# Design review: a minibinder against bacterial ribosomal protein uL24

The starting design was a helical minibinder of 94 residues, modelled against uL24, a protein of the bacterial large ribosomal subunit. None of these binders was made or assayed, and all structures and outcomes are computed predictions.

Target sequence: MKIKKGDNVIVIAGKDRGKTGKVEKVFTKTDMVLVEGVNVITKHQKNRRSGSQGQVVKKAAPVHVSNVALSEGGKPVRVGYKQEGEKKARVSRKSGKTI

Starting binder sequence: GEEDVTYADLERIARRLAAEGSPSEAELRRFVELLKRFFRLILAEIEDPDDAFEAFLGVASMLFGKAGLDPSKSPLFQELRDEAEREMEEAASQ

In silico complex, binder last:
């Protein structure tokens, strides 16, 4: 199942199972995806500003697409296809709406 | 390349290892070698080495589990993690 940038997905396996988020980036060679709020890691920022404490940055790291499914209403959905002109469009098999 | 290790390859191997119940050391070392090759593909595609490393740890941990191995108790997983961390640090220093 191909996942595209901008898709809403739900994590179906691994430590973040049940979390939902929007796909920010797709890595097609390794089939990884970057999803908002999923696989969040803590980094110490280089060149931190002076202050009473160091700066800590949290950011999502990619996960494999096998860990996610497309989400509709916070639940995983299966993908169907229908012809729109010369291209096939992805549709939700639950609602029939174009994804 | 067309001979690059894929996730599907690794998953198939992991399931075979779990089904055997007592895989040989040679089989386990081959699995780890293929995981290292997959990490290098991740490291090449994901620009931030820290992100690549964390993505790989998630994949490797899951695949160890599919192989019937506990990452937290596996010397092979710790060895894999240490090597991947060294490669990540080397990439980050460039």

The binder's second helix lay against a target loop running from Thr28 to Thr30. Binder Phe38 and Ile42 touched target Thr30, while binder Glu45 hydrogen-bonded to that residue and to the loop's backbone. In the connecting loop that followed, binder Ile46 rested against target Phe27 and Pro62. Binder Asp48, Asp50 and Asp51 formed an acidic cluster facing target Lys43 and Lys59. Along the third helix, binder Glu54, Ala55, Val59 and Met62 met target Ile41, Pro62, Met32 and Asn67, respectively. From the first helix, binder Tyr7 reached target His64 and Ser66.

Each variant was built on the working design, meaning the best design up to that point.

Variant 1. E45D+D50L ranked about level with the starting design and was not kept. At the end of the second helix, the shorter binder Asp45 still hydrogen-bonded to target Lys29 and Thr30, though it no longer reached the backbone of Thr28. Binder Leu50 traded a salt bridge with target Lys43 for packing against that lysine and Ile41, and the salt bridges to target Lys59 also disappeared. Keeping a carboxylate at position 45 may have preserved enough of the hold on the loop.

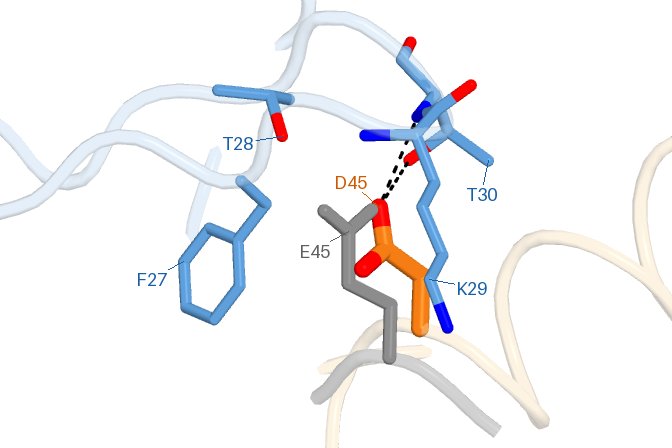
E45D beside target Phe27, Thr28, Lys29 and Thr30, with the old side chain in gray, the new one in orange and target residues in blue. Only one of the repeated predictions is pictured each time, with dashes for its possible hydrogen bonds; some don't hold up in repeat predictions, and the text doesn't count them.

Variant 2. Y7F+L41I made no appreciable difference to the ranking, so the working design stood. Without the hydroxyl, binder Phe7 stayed against target His64 but left Ser66. In the second helix, binder Leu41 had only grazed target Thr30, whereas isoleucine settled against both Lys29 and Thr30. Either these changes were minor or they offset one another.

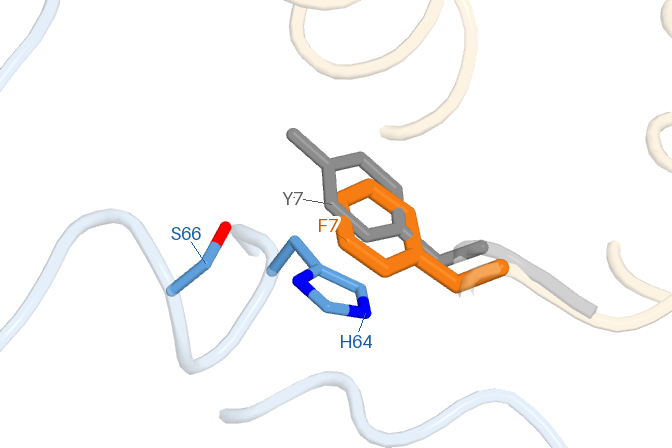
Y7F with target His64 and Ser66.

Variant 3. E45L came out far behind in the prediction. Binder Glu45 had accepted hydrogen bonds from the backbone of target Thr28, Lys29 and Thr30, and had also bonded to the Thr30 side chain. Leucine retained only a contact with Lys29, losing even the packing against target Phe27. A carboxylate suits a loop with exposed backbone NH groups, and a hydrocarbon side chain probably left those groups without a partner.

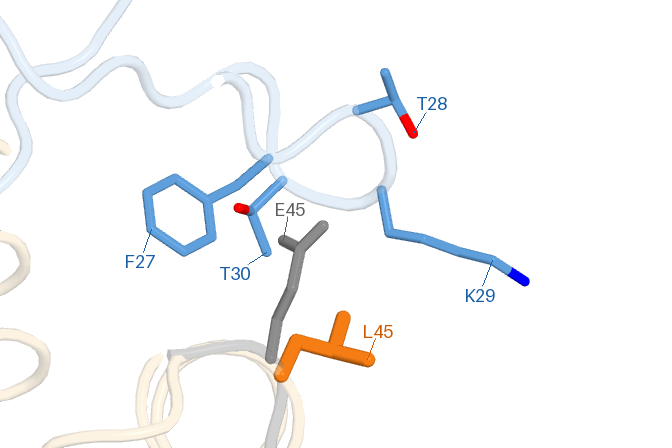
E45L next to target Phe27, Thr28, Lys29 and Thr30.

Variant 4. Y7K+E45L ranked far worse than the working design. The binder could not be placed reliably on the target, so its new contacts could not be described. The edits removed both the ring that met target His64 and Ser66 and the carboxylate that held the target loop. Since E45L had been very costly alone, the lysine's share of the damage remained unknown.

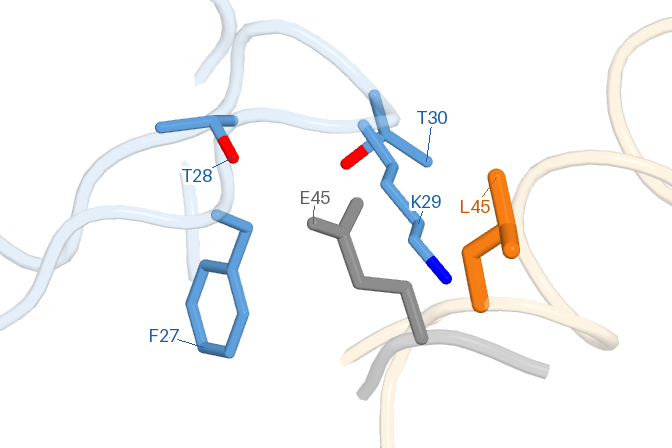
The E45L edit of this variant, with target Phe27 through Thr30.

Variant 5. Y7I was markedly inferior by the score. Binder Ile7 still touched target His64 but lost Ser66, while binder Val59 gained His64 and binder Met62 parted from target Asn67. The same shifts had accompanied phenylalanine in variant 2 without a net penalty, so they did not explain the drop. One plausible reading was that a flat aromatic ring fitted against the histidine better than a short, branched side chain.

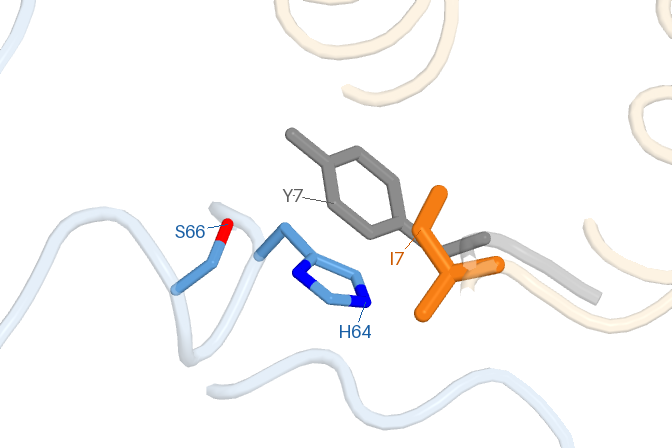
Y7I alongside target His64 and Ser66.

Variant 6. With E45Q+I46M, the design fell far behind in the prediction. No dependable model of the complex emerged. Glutamine had the reach of binder Glu45 but lacked its charge, and methionine put a flexible chain where binder Ile46 had met target Phe27 and Pro62. A neutral amide may have been a poorer partner for the loop's backbone, although the two edits could not be separated.

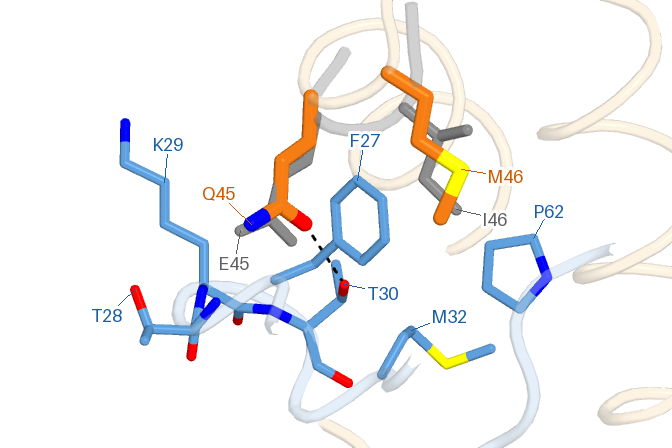
E45Q+I46M among target Phe27, Thr28, Lys29, Thr30, Met32 and Pro62.

Variant 7. L41F+D51E roughly tied with the working design and was set aside. Binder Phe41 only brushed target Thr30, as leucine had. Early in the third helix, binder Glu51 gave up the aspartate's salt bridges to target Lys43 and Lys59 and instead lay along Lys59, Ala61 and Pro62. This suggested that those salt bridges were dispensable, or that packing by the longer side chain made up for them.

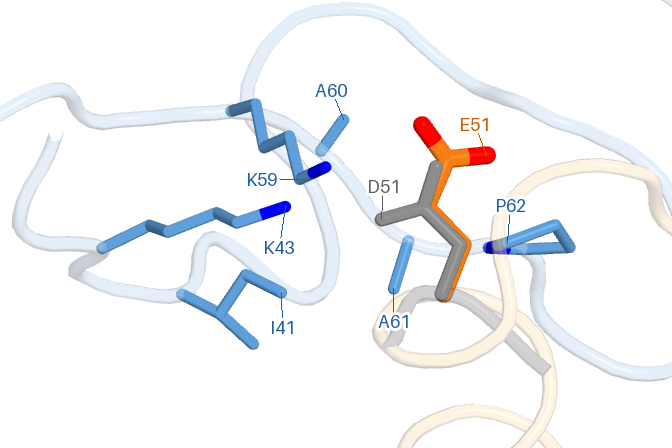
D51E with target Ile41, Lys43 and Lys59 through Pro62.

Variant 8. E45D+I46F ranked much worse. The binder's position was too uncertain for contacts to be read. Aspartate at binder position 45 had been tolerated in variant 1, which cast suspicion on phenylalanine at the neighbouring position. Its ring may have been too bulky for the space by target Phe27 and Pro62, especially beside a shortened acid, but I46F was not tried alone.

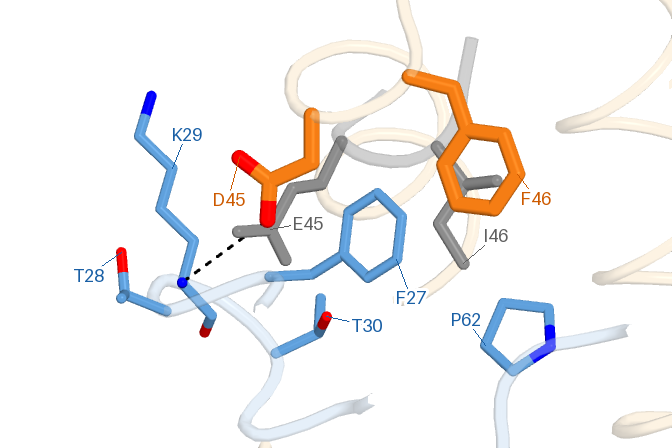
E45D+I46F near target Phe27 through Thr30 and Pro62.

Variant 9. E54Y came out ahead in the prediction and became the working design. In the third helix, binder Glu54 had leaned on Ile41, a hydrophobic residue in a target strand. Tyr54 kept that contact and added a backbone hydrogen bond to target Asn39, while binder Met62 moved from target Asn67 to Ala13. An aromatic ring was probably a better cover for the isoleucine than a charged side chain, and it may have helped the helix settle near Asn39.

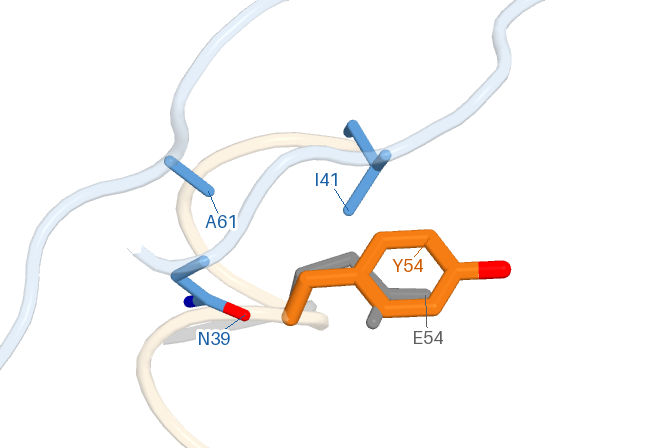
E54Y with target Asn39, Ile41 and Ala61.

Variant 10. Y7N+L41Y proved far inferior by the score to the new working design. Binder Tyr7 had been lying against target His64 and hydrogen-bonding to Ser66, and asparagine kept only the histidine contact. Binder Tyr41 hardly reached target Thr30, and binder Phe38 lost its contact there. The result fitted a preference for an aromatic ring at position 7, though either edit could have contributed.

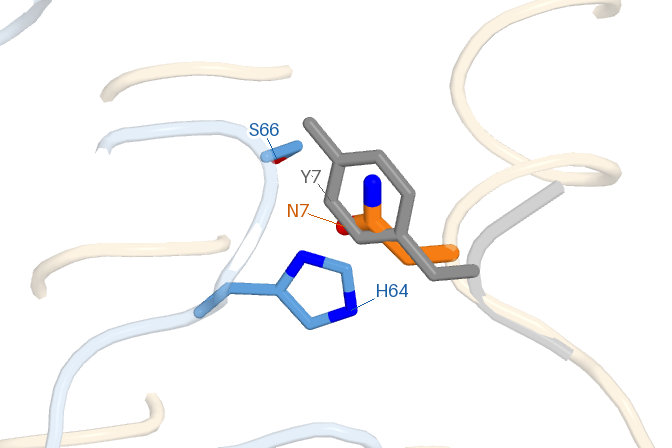
Y7N beside target His64 and Ser66.

Variant 11. D48E+Y54L ranked far below the working design. In the binder's connecting loop, Asp48 had formed salt bridges with target Lys43 and Lys59, but the longer glutamate merely skimmed Lys59. Binder Leu54 still covered target Ile41 but lacked the backbone hydrogen bond to Asn39. Both sites thus lost polar contacts, and the cost could not be assigned to either. Keeping an acid at one and a hydrophobic group at the other was not enough.

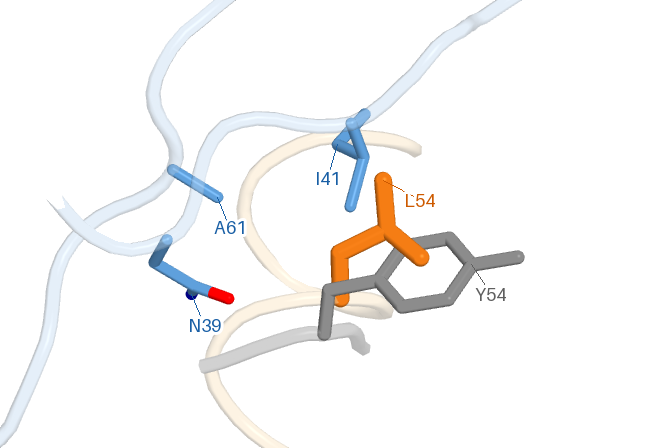
Y54L next to target Asn39, Ile41 and Ala61.

Variant 12. L41Y by itself came out behind in the prediction. Binder position 41 made only marginal contact with target Thr30 both before and after the edit, so the contacts offered no explanation. The setback was smaller than in variant 10, which implied that replacing binder Tyr7 had added a cost of its own there.

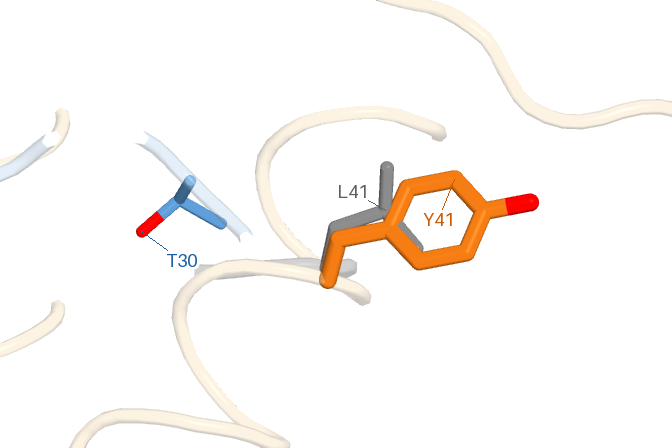
L41Y and target Thr30.

Variant 13. D50E+G58H ranked better, and both edits were carried forward alongside E54Y. Binder Glu50 preserved the aspartate's packing and salt bridge with target Lys43. Farther along the third helix, binder Gly58 had made no lasting contact, whereas histidine reached target Asn39 and Val63. Binder Glu47 also gained a salt bridge to target Lys25, and binder Val59 met target His64. Filling the space over the glycine was a likely benefit, and both new residues generally suit a helix better than those they replaced, but the gain could be credited only to the pair.

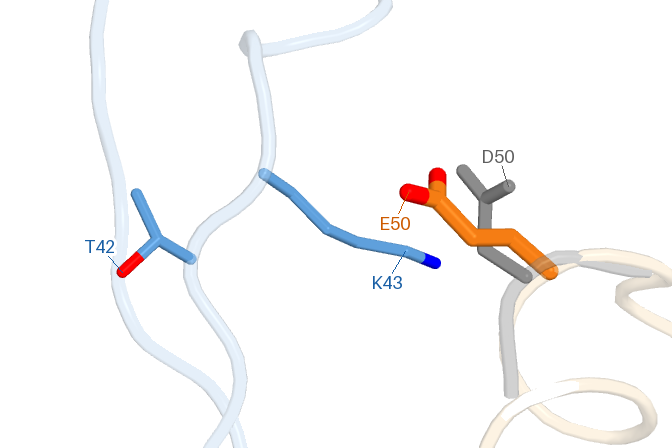
D50E with target Thr42 and Lys43.

Variant 14. I42Y+D51N landed far behind the updated working design in the prediction. In the second helix, binder Tyr42 touched target Thr30 and Met32, just as isoleucine had. The neutral binder Asn51 lost the salt bridges to target Lys43 and Lys59 and made only glancing contacts. Elsewhere, binder Tyr7 left target Ser66 and binder Phe38 left target Thr30, although binder His58 gained a hydrogen bond to target Asn67. These scattered changes hinted that the larger ring had shifted the binder, but a cost from the lost charge could not be excluded.

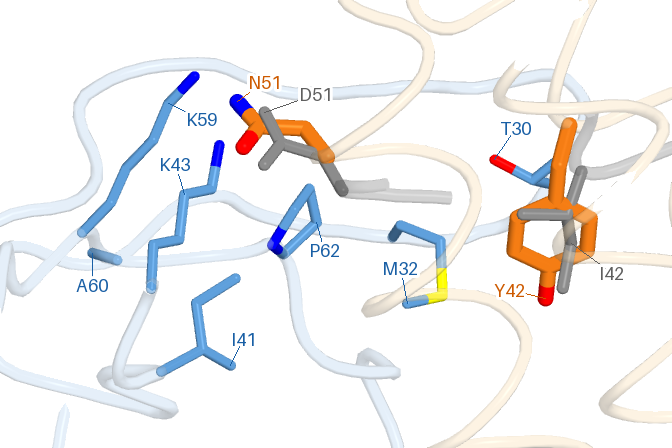
I42Y+D51N among target Thr30, Met32, Lys43, Lys59 and Pro62.

Variant 15. I46N+E47D left the ranking essentially unchanged and was not adopted. In the connecting loop, binder Asn46 stayed against target Phe27 but lost Pro62, and the shorter binder Asp47 no longer formed a salt bridge with target Lys25. Apparently neither that bridge nor a strictly hydrophobic residue at position 46 was required.

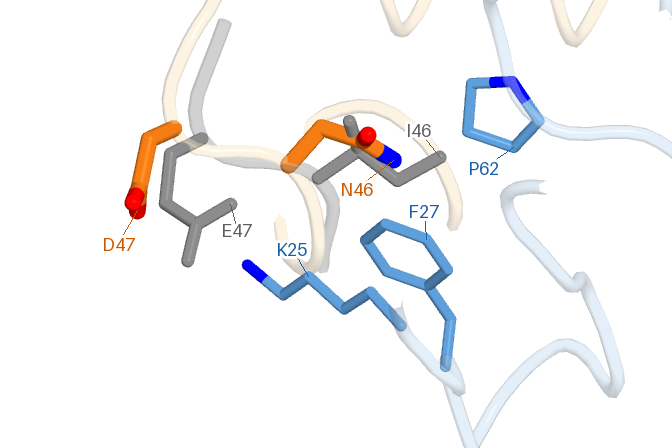
I46N+E47D beside target Lys25, Phe27 and Pro62.

Variant 16. D51A+A55G was on a par with the working design, which stayed in place. Binder Ala51 could not pair with target Lys43 or Lys59, and binder Gly55 lacked the methyl group that had rested on target Pro62. Binder Glu47 and Asp48 lost their salt bridges too, but binder Glu50 picked up target Lys59. The acidic cluster seemed partly redundant, with one member able to cover for another.

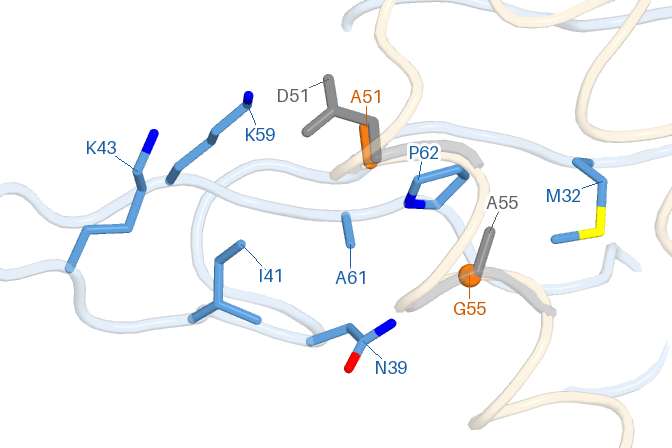
D51A+A55G with target residues including Lys43, Lys59, Ala61 and Pro62.

Variant 17. I46L+D48T ranked about the same and was not carried forward. Binder Leu46 kept target Phe27 and Pro62 and added Met32. Binder Thr48 gave up the salt bridge to target Lys43, as did binder Asp51, while binder Glu47 gained packing against target Lys25 and Phe27. The extra packing may have balanced the lost charge pairs.

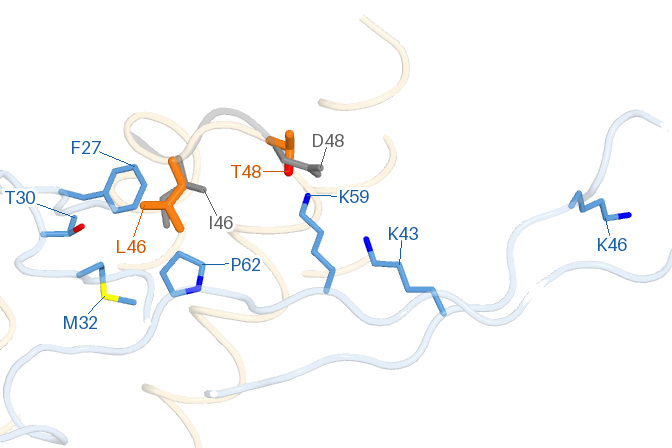
I46L+D48T near target Phe27, Met32, Lys43, Lys59 and Pro62.

Variant 18. S22G came out about even in the prediction, and the working design was retained. Binder position 22 lay in a loop and had no sustained contact with the target as either serine or glycine, which probably explained why the edit mattered so little.

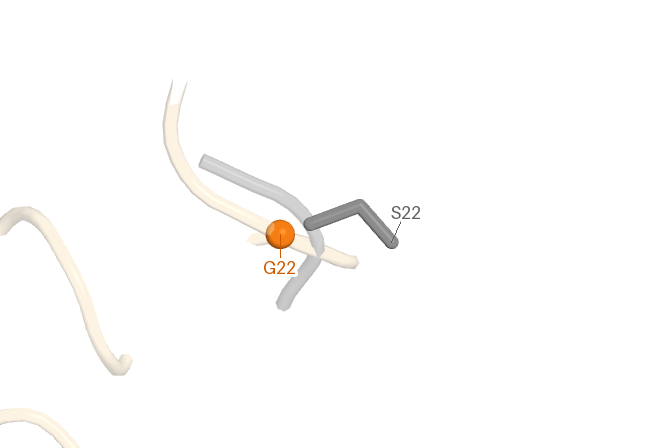
S22G, with no target residue near enough to be drawn.

The best design overall was variant 13, which carried D50E+E54Y+G58H, all in the third helix. It ranked better than the starting design, and its interface was predicted with confidence.

Final binder sequence: GEEDVTYADLERIARRLAAEGSPSEAELRRFVELLKRFFRLILAEIEDPEDAFYAFLHVASMLFGKAGLDPSKSPLFQELRDEAEREMEEAASQ

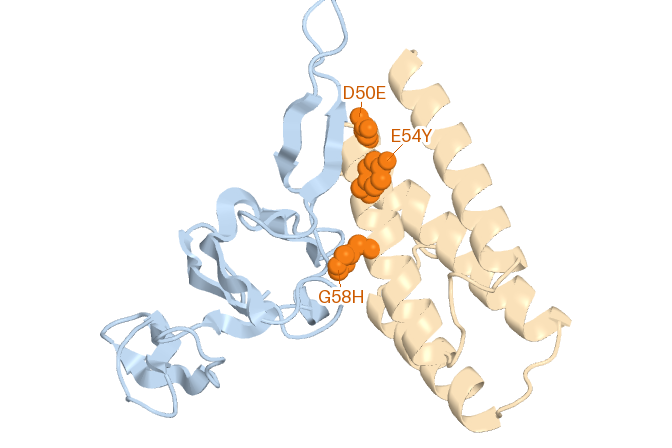
The whole final complex, with the target in pale blue, the binder in pale orange and the side chains that differ from the start as orange spheres.

The predictions favored a binder with a carboxylate at position 45, directed into the backbone of the target's Thr28 to Thr30 loop, and an aromatic ring at position 7 against target His64. Glutamate and tyrosine filled those roles, with aspartate and phenylalanine each tolerated in one paired edit. Every variant that removed the acid or the ring ranked far worse. The gains in predicted binding came from the third helix, through binder Tyr54 over target Ile41 and through binder His58 beside target Asn39 and Val63, introduced together with binder Glu50.

Opposite target Lys43 and Lys59, the predictions accepted several arrangements of acidic residues, and no particular salt bridge appeared indispensable. Binder position 46, beside target Phe27, accommodated isoleucine, leucine or asparagine. Besides losing the acid at 45 or the ring at 7, the changes to avoid were tyrosine at binder position 41 and the combination D48E+Y54L. Tyrosine at binder position 42 and methionine or phenylalanine at 46 also warranted caution, although each was seen only alongside another edit.